# Substitutions in a minibinder against bacterial dihydrofolate reductase

Target, bacterial dihydrofolate reductase: MLYSFVVAVASNGVIGRDNAVPWKIPEDMAFFKRVTMGKPMVMGRRTWDSIGHPLPGRTSIVVTTQREWPAPDGVLVAHSLKEARFFSELAGTVHGVDETSIIGGAEIFREALPFTNRIYFTEVHADIEGDVLFPAFDRSEWVESFREDCKASGDNPHDYSFVILERATALAE

Starting binder: RRVERLLRVATRYISSASPEEAIRAIAPVLRFLGVLTEDEVEEAERLTYEEAMELFEEAERRYPRALRR

Predicted starting complex, target first:
């Protein structure tokens, strides 16, 4: 199973504010949908709360330490990343998919980074006020395999870039 | 073959899983994924390993691989 992040990050490292994404970029929502479609999708409870429903065509896996959290319909509840990886491998085996998308939040990204092979990294070219940061990582361990630079358009005032980062040395497995 | 891979996944993530424990661990997830019915999950809890393997293999044949790729 290959694990990848799907995330949009502001120039100052912000990924969220008040349990929400602090920008609206329709092209990034479309990119997110394309990348995640058909795959297991691992998230923390706060990211689940931000989305609010199971996204069609994907297997929603929510990680929480709260054993009494009432599981929403259409969600597999995991109480650790180990259990989330178990569910991801079962879903991937059933659906014939070798990749799992990890979509946040910051604590889930931090814990998953050691076993993640790829980052679908959308750069939002602005400093954005927010209280949730993407975790620090050693950029020298990653090679940029794709970049598309995009201009602000419509109601979105920010330039942005779609970037794919791959580990410079493949992880075992 | 897919059933065999599912059981190997269970043994990777569940310490000291017997074959029966592996079946009980994967059955509820297969129910969530639409591979097993609720009745088949309940039946699997009462079956021997060999009988449960047959149940899962039959359920897998019903699950359309080409439509889920």
């Amino acid at each position: 199973m290959l694990y990848s992040f799907v995330v949009a990050v502001a120039s100052n490292g912000v990924i969220g504010r008040d349990n929400a994404v602090p920008w609206k970029i329709p092209e990034d929502m479309a990119f997110f949908k394309r990348v995640t479609m058909g795959k297991p999708m691992v998230m923390g409870r706060r990211t689940w709360d931000s989305i609010g429903h199971p996204l069609p065509g994907r297997t929603s896996i929510v990680v929480t330490t709260q054993r009494e959290w009432p599981a929403p319909d259409g969600v597999l509840v995991a109480h650790s990343l180990k259990e989330a990886r178990f569910f991801s491998e079962l879903a991937g085996t059933v659906h014939g998919v070798d990749e799992t998308s990890i979509i946040g939040g910051a604590e889930i990204f931090r814990e998953a980074l050691p076993f993640t092979n790829r980052i679908y990294f959308t750069e939002v070219h602005a400093d954005i006020e927010g209280d949730v940061l993407f975790p620090a990582f050693d950029r020298s361990e990653w090679v940029e395999s794709f970049r598309e630079d995009c201009k602000a358009s419509g109601d979105n005032p920010h330039d942005y870039s779609f970037v794919i980062l791959e580990r410079a040395t493949a992880l075992a497995e | 073959r897919r059933v065999e891979r599912l059981l190997r996944v269970a043994t990777r993530y569940i310490s000291s899983a017997s074959p029966e424990e592996a079946i009980r661990a994967i059955a509820p997830v297969l129910r969530f994924l639409g591979v097993l019915t609720e009745d088949e999950v309940e039946e699997a809890e009462r079956l021997t390993y060999e009988e449960a393997m047959e149940l899962f293999e039959e359920a897998e044949r019903r699950y359309p691989r080409a439509l889920r790729r």

Every structure and outcome below is a computed prediction, and none is a laboratory measurement.

## Arginine 2 to asparagine, isoleucine 14 to leucine, phenylalanine 32 to valine, tyrosine 63 to arginine

In the binder's first helix, Arg2 meets target Thr93 and Val94, while loop residue Ile14 grazes target Phe86. Phe32, in the second helix, covers target Gly74, Val75 and Leu76, and loop residue Tyr63 touches target Val94 and His95.

Introduced into the binder, these substitutions give an improved predicted affinity, and the mutant becomes the baseline. Binder Asn2 and Arg63 hydrogen-bond to the target backbone at Thr93 and Val94 respectively, and Leu14 makes no lasting contact. Val32 covers the same patch as phenylalanine, suggesting that a ring is unnecessary there.

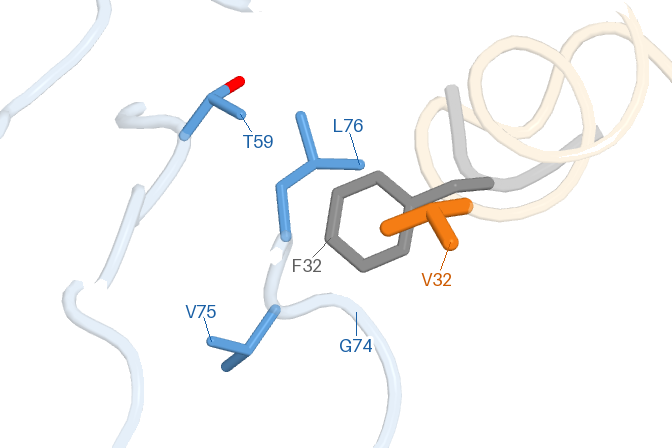
Phenylalanine 32 to valine beside target Gly74, Val75 and Leu76, with the old side chain gray, the new one orange and target residues blue. The close-ups each come from a single predicted structure, whose polar contacts are dashed; only those that persist from model to model count as bonds in the text.

## Asparagine 2 to arginine, glutamate 60 to methionine

Binder Asn2 bonds to the backbone of target Thr93, and Glu60, in the fourth helix, only brushes target Val94.

According to the structural model, this pair increases binding to the target, so both are carried forward. The restored Arg2 bonds to the backbone of target Val94, and Met60 rests against that valine, plausibly a better neighbor for it than a charged glutamate. The binder's tail also gains contacts, through Arg65 with target His95 and Gly96 and through Leu67 with target Gly38, although Arg63 loses its backbone bond.

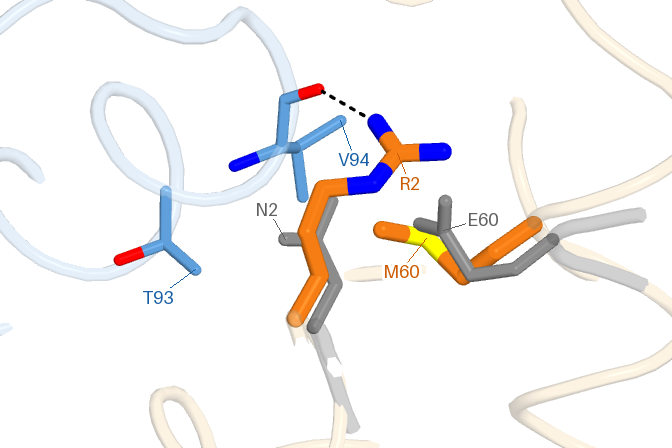
Asparagine 2 to arginine and glutamate 60 to methionine, with target Thr93 and Val94.

## Leucine 6 to isoleucine, valine 9 to glutamine, alanine 25 to leucine, valine 32 to alanine

In the binder's first helix, Leu6 lies on target Leu90 and Thr93, and Val9 on target Phe86, Glu89 and Leu90. In the second, Ala25 touches target Phe86, and Val32 spans target Gly74 to Leu76.

As a result of these substitutions, predicted affinity decreases, and the baseline stands. Binder Ile6 and Leu25 keep their partners. Gln9 gains a hydrogen bond to target Thr93 but leaves Phe86, and Ala32 reaches only target Leu76. Thinner nonpolar packing may outweigh the new bond.

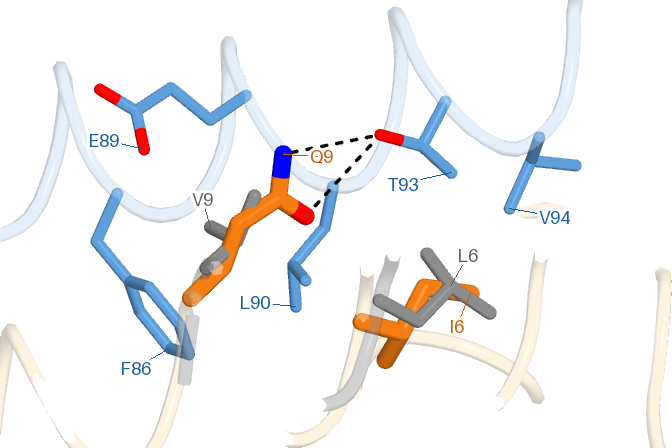
Valine 9 to glutamine and leucine 6 to isoleucine, with target Phe86, Glu89, Leu90 and Thr93.

## Valine 41 to alanine, tyrosine 49 to lysine

Binder Val41 and Tyr49, in the third and fourth helices, have no regular contact with the target.

The two substitutions together: essentially no change in predicted binding, and neither is kept. The new residues also stay off the interface. Binder Arg5 gains a salt bridge to target Asp98 while Met60 leaves target Val94, a reminder that contacts can shift without changing the outcome.

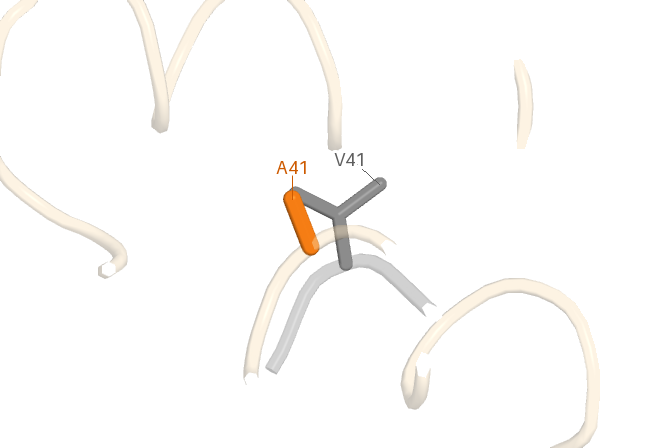
Valine 41 to alanine, with no target residue near enough to draw.

## Arginine 5 to glutamine, tyrosine 13 to aspartate, valine 29 to isoleucine, leucine 67 to serine

Binder Arg5 touches target Thr93, and Tyr13, in the same helix, covers target Lys82, Glu83 and Phe86. Val29, in the second helix, sits against target Leu76, Phe87 and Leu90. Leu67 lies on target Gly38, Gly57, Arg58 and His95.

Introduced together, these substitutions give a severely compromised predicted affinity and are dropped. Binder Gln5 keeps its contact and Ile29 adds target Phe86, but Asp13 retains only Phe86 and Ser67 merely skims target His95. Trading large side chains for short polar ones at 13 and 67 is the likely cost.

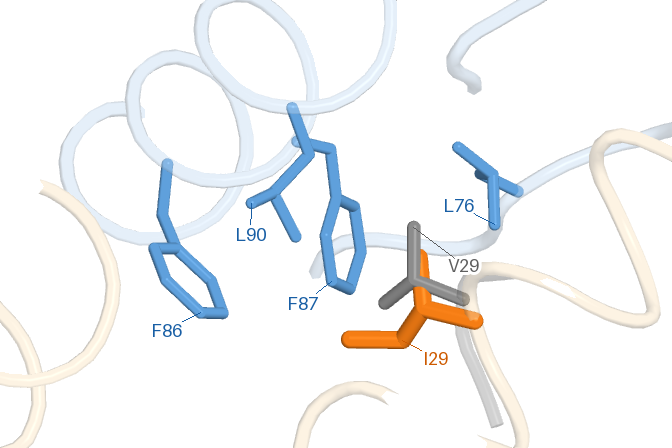
Valine 29 to isoleucine, with target Leu76, Phe86, Phe87 and Leu90.

## Tyrosine 13 to asparagine, valine 35 to tryptophan, methionine 60 to isoleucine, leucine 67 to lysine

Binder Tyr13 covers target Lys82, Glu83 and Phe86. Loop residue Val35 and Met60 both touch target Val94, and Leu67 holds the tail near target His95.

The structural model has this set greatly decreasing binding, so the baseline stays. Binder Trp35 still meets target Val94, but Asn13 keeps only target Phe86, and Ile60 and Lys67 lose their hold. Other tail contacts go too, so the damage is probably spread across several sites.

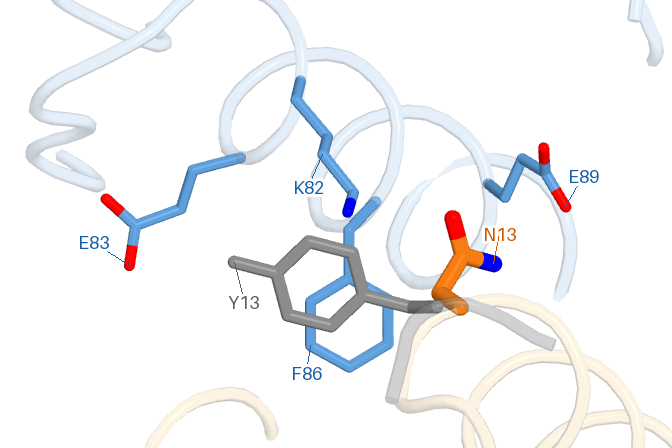
Tyrosine 13 to asparagine, with target Lys82, Glu83, Phe86 and Glu89.

## Leucine 6 to tyrosine, arginine 65 to lysine

Binder Leu6 rests on target Leu90 and Thr93. Arg65 lies against target His95 and Gly96, with a backbone hydrogen bond to the histidine.

With these substitutions, predicted affinity falls steeply, and the mutant is discarded. Binder Lys65 disengages despite keeping the positive charge. Tyr6 retains leucine's partners, but its bulk may displace the helix, since binder Arg2 loses its bond to target Val94 and Ala10 leaves target Phe86.

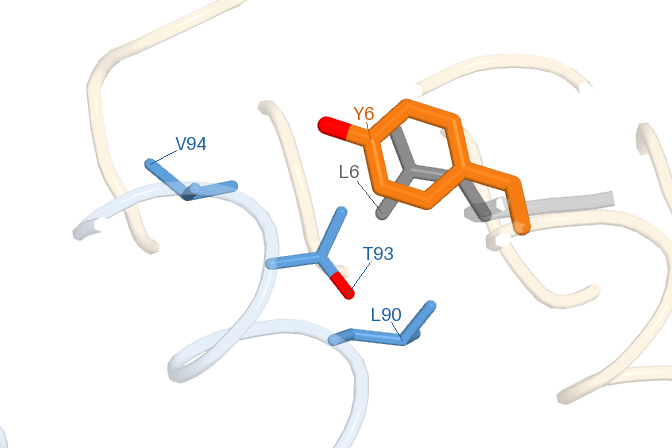
Leucine 6 to tyrosine, with target Leu90, Thr93 and Val94.

## Tyrosine 13 to methionine, alanine 25 to leucine

Binder Tyr13 and Ala25 approach target Phe86 from different helices, and the tyrosine also touches target Lys82 and Glu83.

This pair: a much worse predicted binder, and the baseline is retained. Binder Met13 shifts to target Arg85, Phe86 and Glu89, while Leu25 hardly reaches Phe86 despite its size. A flexible chain may be a poor stand-in for a flat ring, or leucine may fit badly where alanine sat.

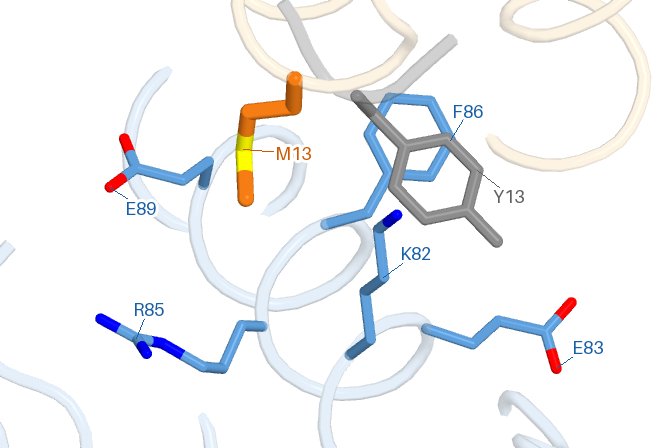
Tyrosine 13 to methionine, with target Lys82, Arg85, Phe86 and Glu89.

## Leucine 6 to lysine, isoleucine 26 to methionine

Binder Leu6 contacts target Leu90 and Thr93, while Ile26, in the second helix, just grazes Leu90.

In the binder, these substitutions give a compromised predicted affinity and are not kept. The binder shifts on the target. Its Met26 reaches target Phe86 and Leu90, but Lys6 leaves Leu90, and Arg2 and Arg5 come off target Thr93. A charged side chain probably suits the greasy Leu90 surface poorly.

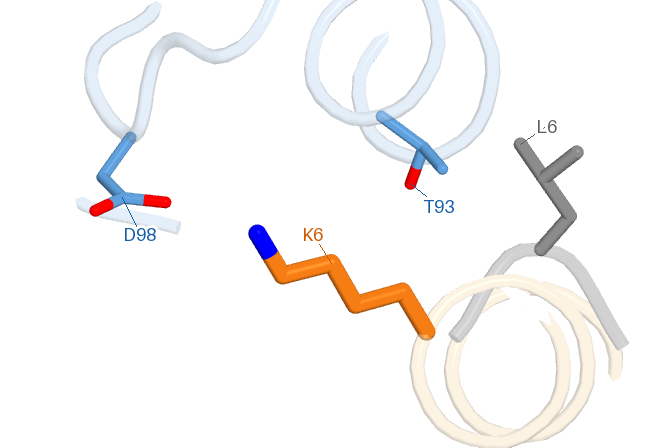
Leucine 6 to lysine near target Thr93 and Asp98, with the old binder laid onto the new pose.

## Leucine 7 to phenylalanine, proline 19 to aspartate, alanine 22 to leucine, tyrosine 49 to lysine

Binder Leu7 is in the first helix, Pro19 and Ala22 in the second, and Tyr49 in the fourth. None consistently touches the target.

According to the structural model, these substitutions increase binding, and the mutant becomes the baseline. The new residues remain off the interface. Binder Tyr13, however, exchanges target Glu83 for Arg85 and Glu89, hydrogen-bonding to the latter, while Val35 leaves target Val94. The effect may come through the positioning of the binder's helices, but the contacts do not establish a cause.

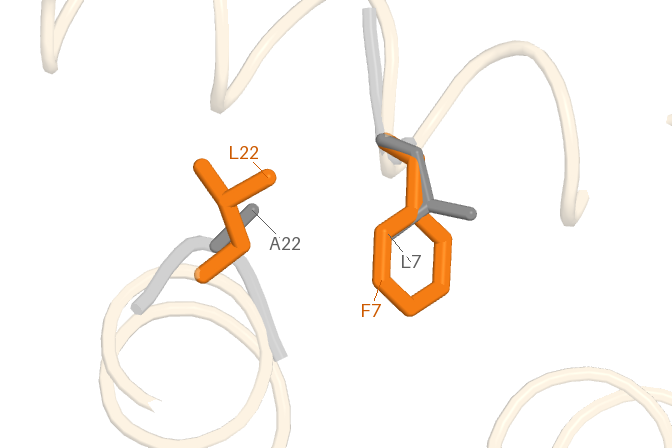
Leucine 7 to phenylalanine and alanine 22 to leucine, with no target residue near enough to draw.

## Tyrosine 13 to phenylalanine, aspartate 19 to proline, leucine 36 to phenylalanine, arginine 65 to glycine

Binder Tyr13 now lies against target Lys82, Arg85, Phe86 and Glu89, and Arg65 touches target Gly96. Asp19 and loop residue Leu36 make no stable target contact.

As a result of these substitutions, predicted affinity decreases, and they are set aside. Binder Phe13 preserves the packing but lacks the hydroxyl to bond with target Glu89, and Gly65 only brushes target His95. Pro19 and Phe36 stay clear of the target. The missing bond may matter, though it is not tested alone.

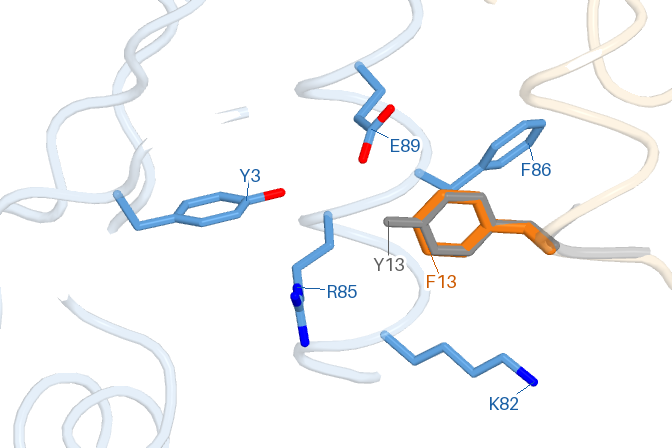
Tyrosine 13 to phenylalanine, with target Lys82, Arg85, Phe86 and Glu89.

## Arginine 5 to leucine, alanine 25 to phenylalanine, leucine 30 to isoleucine, arginine 68 to phenylalanine

Binder Arg5 touches target Thr93, Ala25 touches target Phe86, and Leu30, in the second helix, skims target Val94. Arg68, in the tail, has no steady partner.

These substitutions together: a far worse predicted binder, leaving the baseline in place. Binder Leu5 and Phe25 keep their partners, Ile30 loses contact, and Phe68 newly meets target Gly38, Gly57 and His95. Binder Val9 comes off target Phe86, so the ring at 25 may be crowding that site.

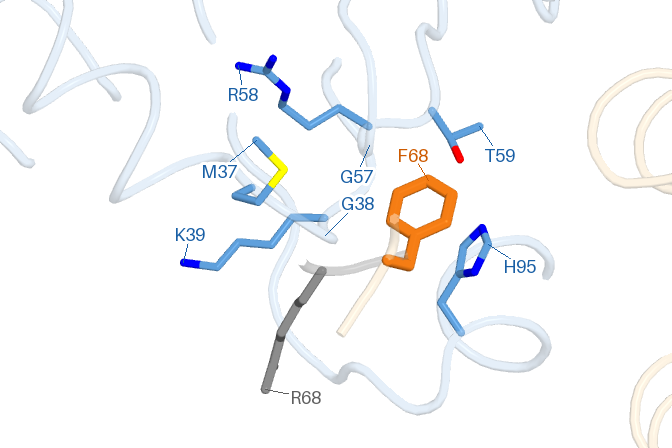
Arginine 68 to phenylalanine, with target Gly38, Gly57 and His95.

## Valine 9 to alanine, leucine 33 to phenylalanine, methionine 60 to serine, arginine 63 to glutamine

Binder Val9 touches target Phe86, Glu89 and Leu90, and Leu33, in the second helix, touches target Thr59, Ala91 and Val94. Met60 also meets that valine, and Arg63 hydrogen-bonds to target His95.

Introduced into the binder, this set gives a badly compromised predicted affinity and is dropped. Binder Phe33 adds target Leu76 and Leu90, but Ala9 loses Leu90, and Ser60, Gln63 and Arg2 give up contacts. The shortened side chains probably cost more than the ring supplies.

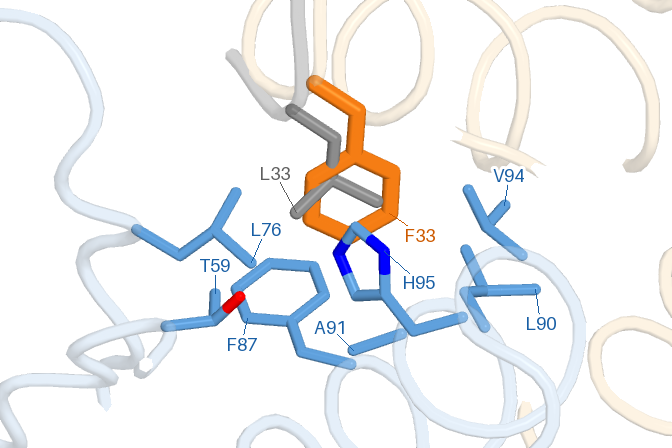
Leucine 33 to phenylalanine, with target Thr59, Leu76, Leu90, Ala91 and Val94.

## Valine 29 to aspartate, leucine 67 to phenylalanine

Binder Val29 nestles against target Leu76, Phe87 and Leu90, and Leu67 touches target Gly57 and His95.

The structural model indicates that this pair sharply decreases binding, so neither is kept. Binder Phe67 extends to target Gly38, Arg58 and Thr59, while Tyr13 loses its bond to target Glu89. Asp29 keeps valine's neighbors, but burying a carboxylate among nonpolar groups strips it of water, which is the likeliest penalty.

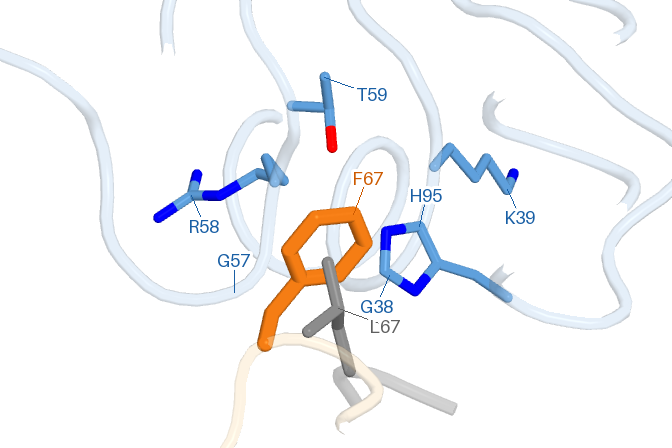
Leucine 67 to phenylalanine, with target Gly38, Gly57, Arg58, Thr59 and His95.

## Valine 9 to isoleucine, alanine 66 to glutamine

Binder Val9 sits on target Phe86, Glu89 and Leu90, and Ala66, in the tail, grazes target His95.

After these substitutions, predicted affinity holds, and the baseline is unchanged. Binder Ile9 keeps the same partners, apparently because it is also branched and nonpolar. Gln66 gives up a contact that was already marginal.

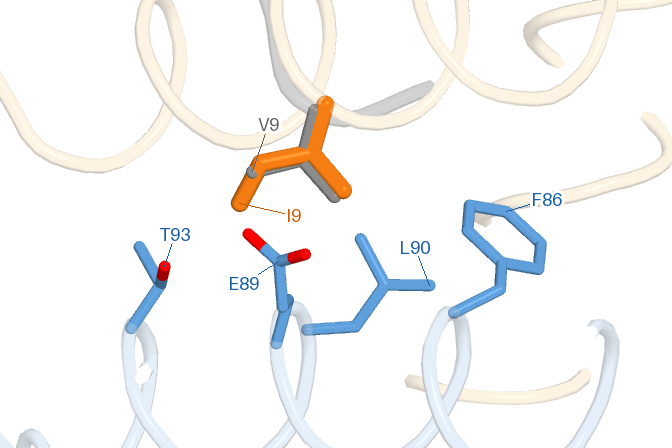
Valine 9 to isoleucine, with target Phe86, Glu89 and Leu90.

## Arginine 5 to leucine, leucine 6 to tryptophan

Binder Arg5 and Leu6 both lean on target Thr93, and Leu6 also meets target Leu90.

This pair: a worse predicted binder, and it is discarded. Binder Trp6 adds target Val94 and a hydrogen bond to Thr93, but Leu5 nearly loses contact. Binder Arg2 loses its backbone bond and Val9 leaves target Leu90. As with tyrosine, a large ring at 6 seems to unsettle its neighbors.

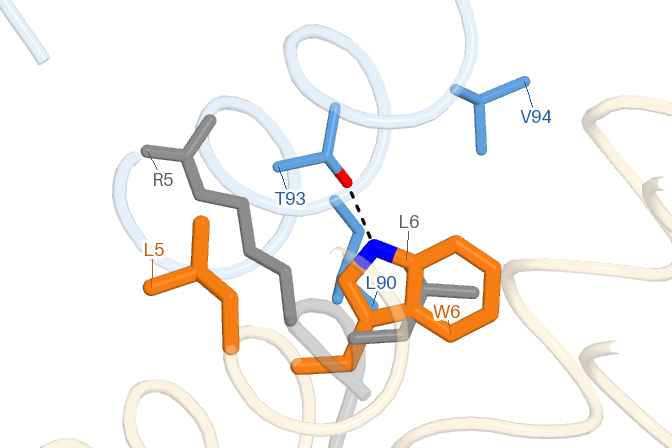
Leucine 6 to tryptophan and arginine 5 to leucine, with target Leu90, Thr93 and Val94.

## Valine 9 to isoleucine, arginine 69 to histidine

Binder Val9 contacts target Phe86, Glu89 and Leu90, while the terminal Arg69 brushes target Met37.

Introduced into the binder, these substitutions give a conserved predicted affinity, and the baseline stays. Binder Ile9 again reproduces valine's contacts. His69 settles against target Met37 without evident benefit, perhaps because a chain end is mobile.

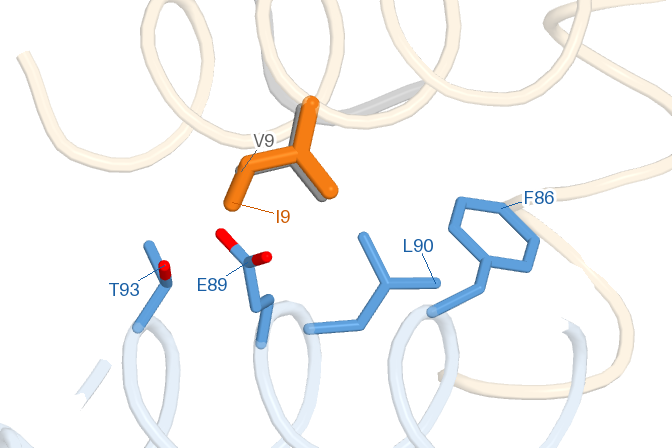
Valine 9 to isoleucine, shown against target Phe86, Glu89, Leu90 and Thr93.

## The final design and what the target wants

The best design is the last baseline: RRVERLFRVATRYLSSASDEELIRAIAPVLRVLGVLTEDEVEEAERLTKEEAMELFEEAMRRRPRALRR

It differs from the start at binder Phe7, Leu14, Asp19, Leu22, Val32, Lys49, Met60 and Arg63. It is predicted to bind far better, with a confidently modelled interface.

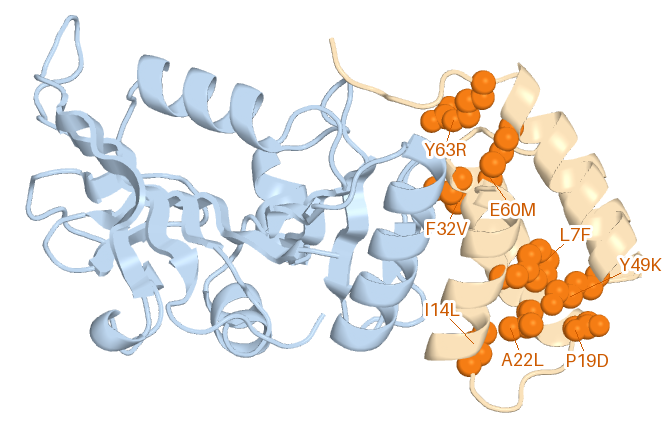
The final complex, with the target pale blue, the binder pale orange and the side chains that differ from the start as orange spheres.

Because substitutions come in groups, preferences at single positions are inferences. The predictions favor a close nonpolar fit along the target helix bearing Phe86, Phe87, Leu90 and Val94. The binder supplies it with leucine at 6 and 33, valine or isoleucine at 9, alanine at 10 and 25, valine at 29 and methionine at 60, while valine at 32 covers target Leu76.

Around that core, they favor tyrosine at binder position 13, which offers a ring for packing and a hydroxyl for target Glu89, also the salt-bridge partner of binder Arg12. Arginines at binder positions 2, 5, 63 and 65 engage the target from Thr93 to Gly96, and leucine at 67 rests on target Gly57 and His95.

The predictions disfavor charge at binder positions 6 and 29, rings at 6, larger side chains at 25, and any tested replacement of Tyr13, Arg65 or Leu67. Added bulk often makes new contacts in mutants that fare worse overall, so the modelled preference is for side chains that fit without displacing their neighbors.